# Reading the interface between a minibinder and a YlxR domain

The binder covers a surface of the YlxR domain-containing protein that is rich in arginine and lysine. Loops and strands form most of this patch, with a small contribution from a helix. The binder itself is a helical miniprotein of 94 residues.

Target sequence: MSARPRGSRPRHVPQRTCIGCRQTGSKKELVRIVRTLEGHVEVDETGKRNGRGAYIHQDRVCWERALSRGAVERALKTELAGSDRLHLSAYESQLPPAEAVEAASAAAEPGG

Starting binder: QSPKEIAAFRKDMLALLEEAKKKDPVQAMNVINLSHVVKDYDSIDEIADVVKDDADLQQLLVEILEDKELKKKVENNPLLKEHFDLAIEKKKAQ

The two are predicted to dock like this:
Amino acid sequence: MSARPRGSRPRHVPQRTCIGCRQTGSKKELVRIVRTLEGHVEVDETGKRNGRGAYIHQDRVCWERALSRGAVERALKTELAGSDRLHLSAYESQLPPAEAVEAASAAAEPGG
Amino acid sequence: QSPKEIAAFRKDMLALLEEAKKKDPVQAMNVINLSHVVKDYDSIDEIADVVKDDADLQQLLVEILEDKELKKKVENNPLLKEHFDLAIEKKKAQ
């Protein structure tokens, strides 16, 4: 069997764009939200649910941006029912409140 | 004929994706990602493999099939149709 000259060639991995900050990240840094067939919006933690999806960084800054100004609705082509908005906000509230406060305190090396 | 078919597939797929981006600018990043994959691989199977591991690229293909104009282009192109069937992992379950 002849060896292939490729196979370890670097491949482009599809990027995901956070709808909150519009920067790319890996699937592990992002959480997918999905529109179901009935137009409801849910958090899709496996990333494999059928439906139109969008991605948001797992931090409150990006979630606040995504939930404001209609970014979720535009990305998923749906309206956010009040119950769906509450579910997304509940997920947001479970995210760390900007670990930068703790990280800044822990990584406060004034020696700059 | 395989090299000629792969070249034709790549050209036709990129054109299809450009039309999809124009019809739905929100999908632009997914179009860009898939366009890079289409350009990086010389095998329909390898491209489908990447799409199968990416729910957003699969959904992009599904939504292309929901657009009447784009669906016709896929159905009229045997290589595109084959790729969509491979990449979406057949959704004809009744």

Every structure and binding outcome here comes from computation, not experiment. Each variant is made from the template, meaning the best design so far, and compared with it. All mutations are in the binder.

## Around target N50 and R52

Would Q27M make the binder better? Probably not; predicted binding looks unchanged. At this loop position, glutamine and methionine both only graze target R52, so the swap alters little. The starting design remains the template.

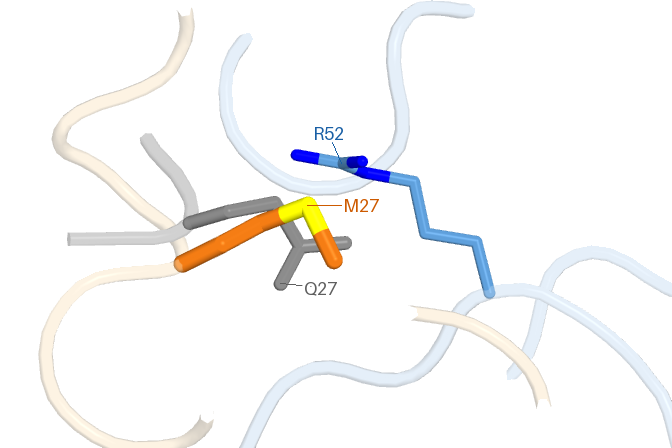
Q27M beside target R52, with the old side chain in gray, the new one in orange and the target in blue. Dashes in these pictures mark polar contacts in a single prediction; the text counts only contacts that most of the models share.

Does K91R impair binding to the target? No, it is predicted to improve binding greatly. The lysine in helix 6 has no steady partner, whereas arginine rests against target loop residue N50. Both are positive, so the gain probably comes from the longer reach and broad, flat guanidinium group of arginine. K91R joins the template.

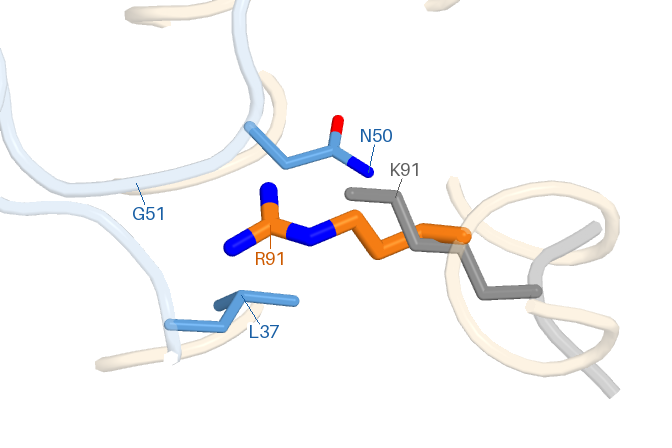
K91R with target L37, N50 and G51.

## Binder helices 1 and 2 and the C-terminus

Which direction does affinity move with N33S and Q94N together? Sharply downward, in the prediction. N33, in helix 2, lies against target P14 and hydrogen bonds to target H12 and the backbone of Q15. The shorter serine loses these contacts and merely brushes target R16. At the binder's C-terminus, Q94N gives up a faint contact with target N50.

The loss at position 33 seems the likelier cause, but neither mutation is tested alone. Neither is kept.

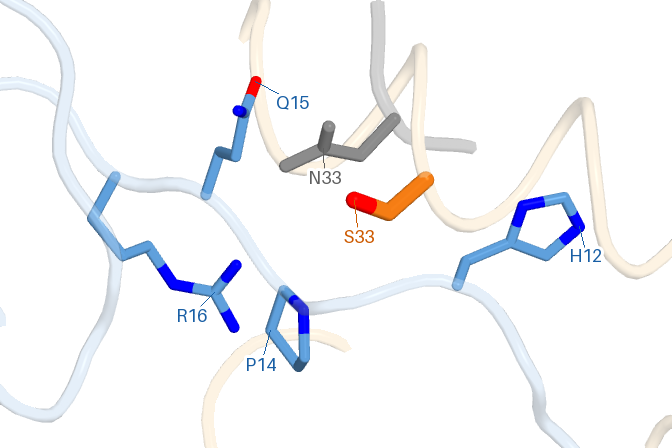
N33S with target H12, P14, Q15 and R16.

Does M29L give better affinity than the template has? No, much poorer predicted affinity. Methionine in helix 2 nestles against target Q15, while leucine meets target strand residues R16 and T17 instead. Both are hydrophobic, which suggests that the flexible, unbranched shape of methionine is what fits here. The template keeps M29.

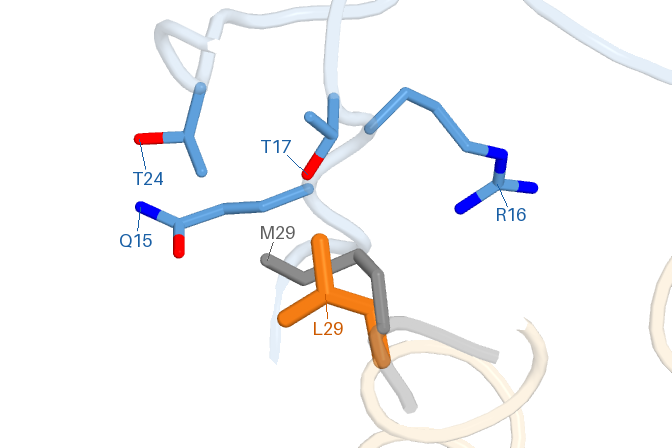
M29L with target Q15, R16, T17 and T24.

What's the binding outcome of A20F? A predicted improvement. Neither side chain at this helix 1 position makes steady contact with the target, so the contacts do not explain it. The larger ring might support the binder's own fold, though that is conjecture. A20F is carried forward.

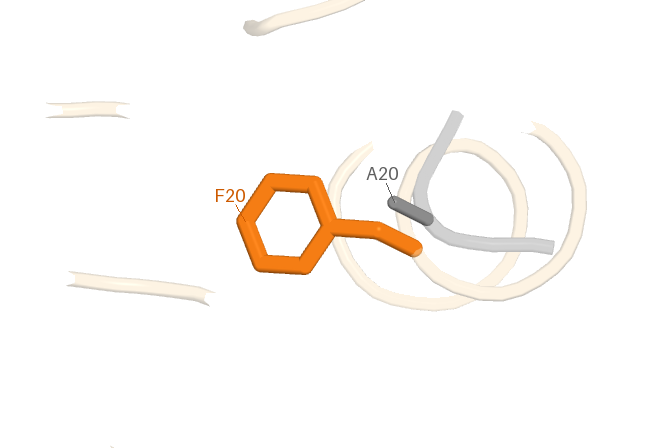
A20F, with no target residue near enough to be drawn.

## The target's strands and N-terminal loop

Would D56L make the binder better? Probably not; it looks far worse in the model. D56, in helix 4, forms salt bridges with target R16 and R32, and both touches and hydrogen bonds to target Y55. Leucine has a similar branched shape, but its side chain offers neither charge nor hydrogen bonds, which probably accounts for the drop. The variant cannot be placed reliably on the target, so its contacts are unknown. D56 stays.

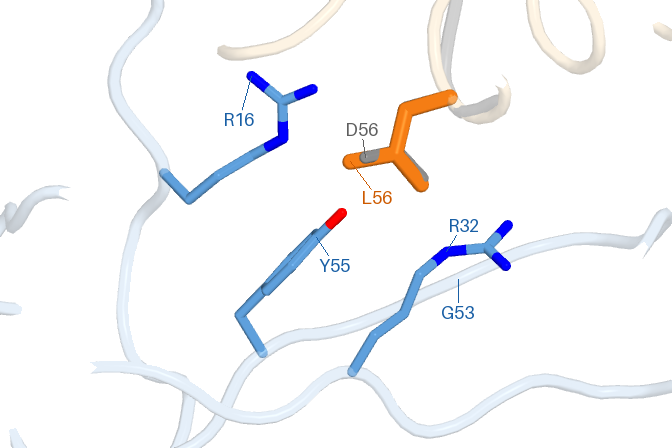
D56L laid onto the template's pose, with target R16, R32, G53 and Y55.

Does D40F impair binding? Yes, predicted binding is severely impaired. The aspartate in helix 2 sits against target R11, while phenylalanine leans on target P10. Although D40 forms no salt bridge, its negative charge may suit this arginine-rich loop better than an aromatic ring does. The template is unchanged.

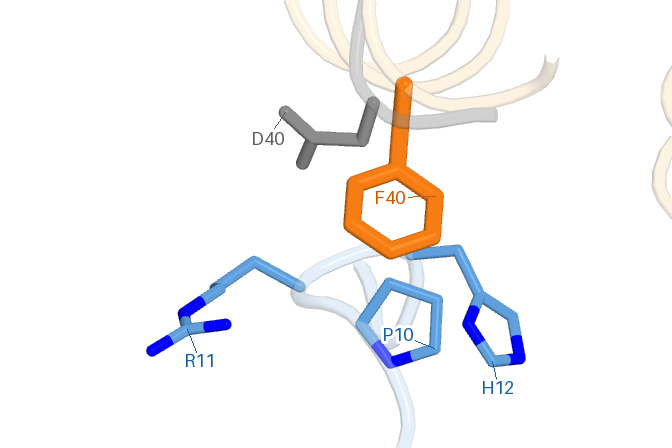
D40F with target P10, R11 and H12.

Which way does affinity move with K39Y plus D56F? Computed affinity moves steeply downward, and no dependable binding arrangement emerges. K39, in helix 2, has no lasting target contact to lose. Phenylalanine at 56, however, removes the carboxylate that engages target R16, R32 and Y55. The D56L result suggests that this loss could be enough, although K39Y may contribute. Both mutations are dropped.

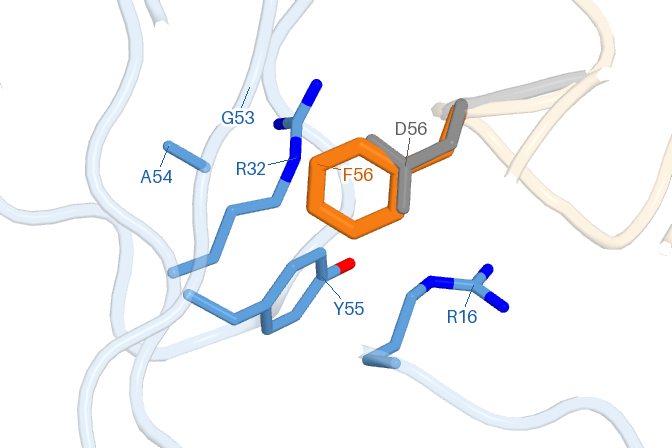
D56F laid onto the template's pose, with target R16, R32, G53, A54 and Y55.

## Along target G47 to R52

Do Q27M and K52A together give better affinity than the template has? Yes, better predicted affinity. Position 27 now lies against target R52 as either glutamine or methionine, and binder position 52, in helix 3, has no steady target contact before or after. The visible change is elsewhere: binder R91 goes from resting on target N50 to hydrogen bonding with it and with the backbone of target K48.

Q27M alone makes little difference on the starting design, but the template has since changed and K52A is never tested alone, so the credit belongs to the pair. Both enter the template.

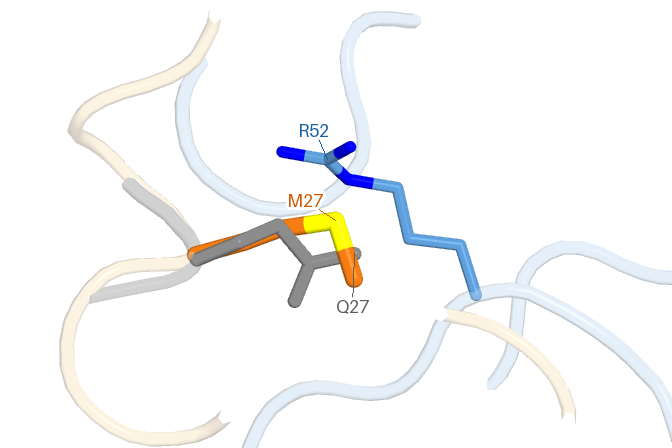
Q27M with target R52.

What's the binding outcome of A7E with A55N? A large predicted reduction. Position 7, in helix 1, engages the target with neither side chain. In helix 4, asparagine at 55 preserves alanine's contact with target K48 and adds a hydrogen bond to the backbone of target G47, but binder R91 loses its bond to the K48 backbone.

The larger side chain may disturb the fit of this target loop, though an effect of A7E cannot be excluded. The template retains both alanines.

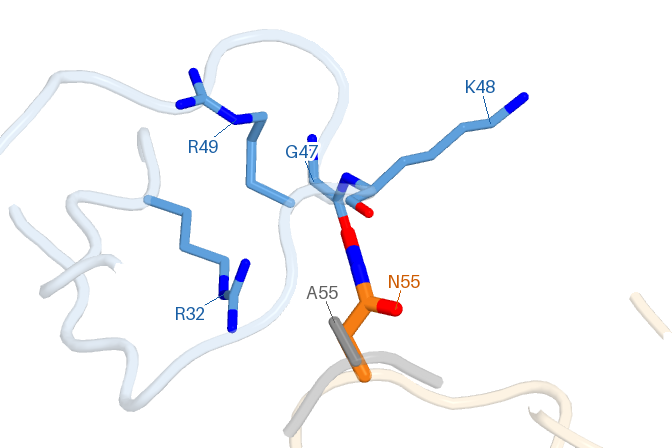
A55N with target R32, G47, K48 and R49.

Would R91Y make the binder better? Probably not; modelled binding looks far worse. Tyrosine still hydrogen bonds to target N50 and the K48 backbone, and it also presses against N50, so the contacts do not account for the decline. Arginine's combination of charge and shape may matter beyond the bonds it makes. R91 stays.

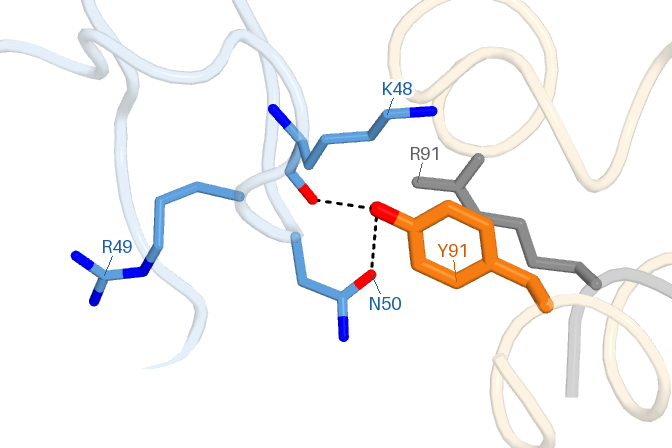
R91Y with target K48, R49 and N50.

Does R91E impair binding? Yes, binding is expected to suffer greatly. Glutamate loses the hydrogen bonds to target N50 and the K48 backbone, and only skims N50. An acid might seem suited to a basic loop, but this one is shorter than arginine and cannot donate a hydrogen bond to a backbone carbonyl, which may explain the result. The variant is set aside.

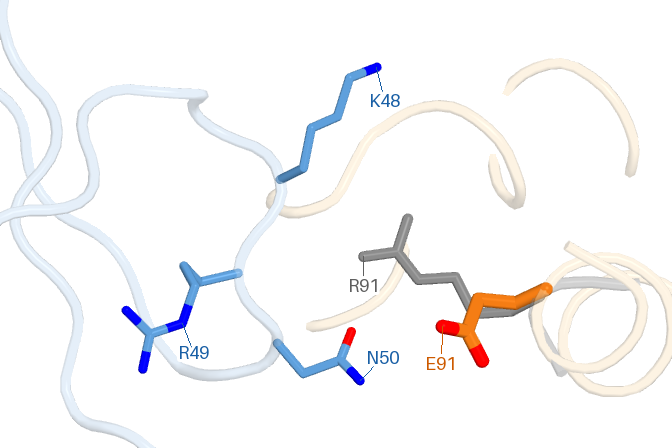
R91E with target K48, R49 and N50.

## Near target R6 and R11

Which direction does affinity move with Y41F? Nowhere much; predicted affinity stays about level. The loop tyrosine lies along target R11 and hydrogen bonds to it. Phenylalanine, lacking the hydroxyl, makes only a glancing contact, so that bond appears to add little net benefit. The template keeps Y41.

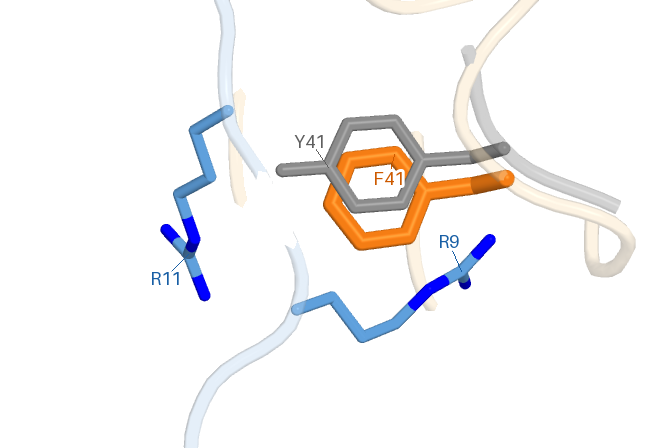
Y41F with target R9 and R11.

Does E46Q give better affinity than the template has? No, about equal computed affinity. E46, in helix 3, forms a salt bridge with target R6 in the starting design, but in this template it has no steady partner, and neither does glutamine. Binder N33 gains a hydrogen bond to target H12 without shifting the outcome. E46Q is not adopted.

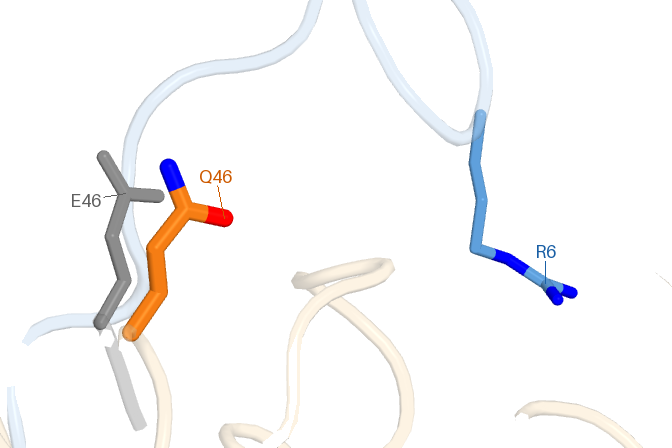
E46Q with target R6.

## Binder helices 4, 6 and 2

What's the binding outcome of D56N? A predicted reduction. Asparagine hydrogen bonds to target R32 and Y55, but the salt bridges to R16 and R32 disappear, as does the close fit against R16 and Y55. The drop is milder than with leucine, suggesting that polar contacts recover part of what the charged aspartate provides. D56 remains.

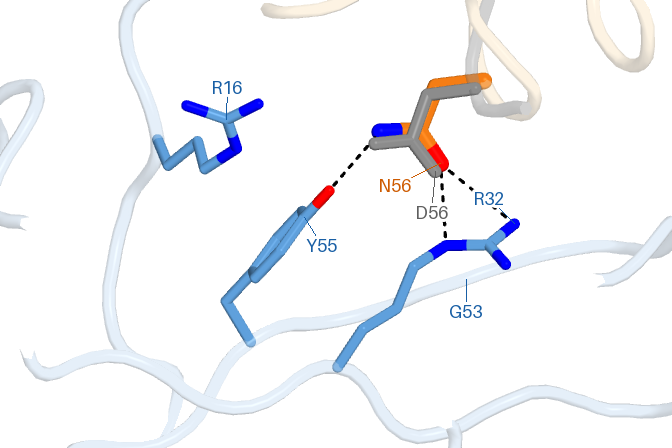
D56N with target R16, R32, G53 and Y55.

Would R91W make the binder better? Probably not; the prediction looks worse. Tryptophan lies against target N50 and hydrogen bonds to it, but lacks arginine's charge and its bond to the target K48 backbone. That bond cannot be the whole explanation, since tyrosine keeps it and fares worse still. The template retains R91.

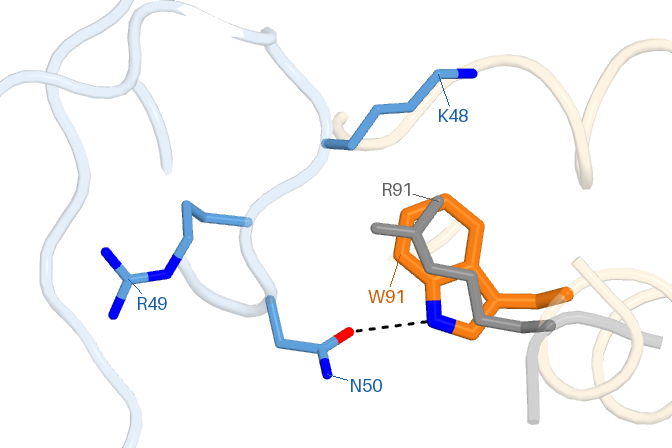
R91W with target K48, R49 and N50.

Do D40Q and S43V together impair binding? Yes, modelled binding is strongly impaired. Glutamine at 40 settles against target H12, which aspartate only grazes in this template, and loop position 43 has no steady target contact either way. These contacts do not explain the loss. As with D40F, a negative charge vanishes near a basic loop, a plausible shared cause, but S43V could also be responsible. Neither is carried forward.

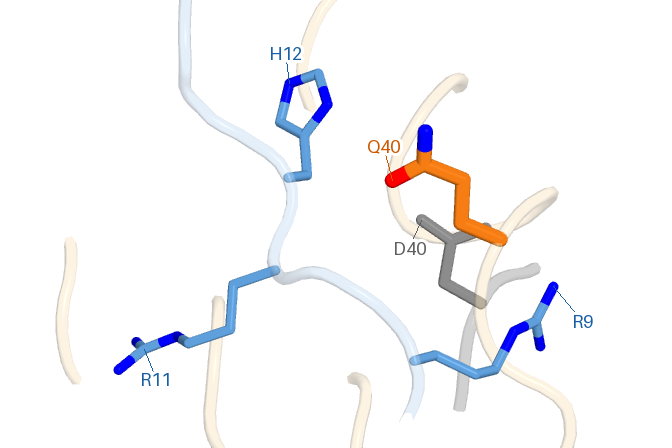
D40Q with target R9, R11 and H12.

## The whole interface

The best design in the series carries A20F, Q27M, K52A and K91R. It is predicted to bind far better than the starting design, and its interface is modelled with confidence.

Final binder: QSPKEIAAFRKDMLALLEEFKKKDPVMAMNVINLSHVVKDYDSIDEIADVVADDADLQQLLVEILEDKELKKKVENNPLLKEHFDLAIEKRKAQ

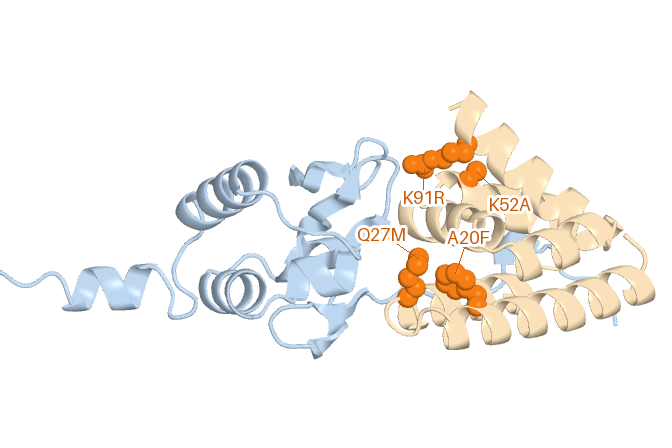
The final complex, with the target in pale blue, the binder in pale orange and the side chains that differ from the start as orange spheres.

## What this target wants from a binder

The predictions favor acidic side chains facing the target's arginines, most clearly aspartate at 56 against target R16, R32 and Y55. The final model also pairs binder D24 with target R52 and K77, binder D54 with target R16, and binder E63 with target R35 and R52, though no variant tests these. At 91 the predictions favor arginine, which reaches target N50 and the K48 backbone, over lysine, glutamate, tyrosine or tryptophan.

Along helix 2 they favor flexible methionine at 29, aspartate at 40 and, on the evidence of a paired change, asparagine at 33 to reach the backbone of target Q15. Phenylalanine at 20 helps without steady target contact, and M27 and A52 help as a pair. Phenylalanine at 41 and glutamine at 46 are tolerated.

The predictions argue against removing the charge at 56, especially with a hydrophobic residue, and against leucine at 29 or phenylalanine at 40. Less certainly, they also argue against enlarging the alanine at 55, beside target K48.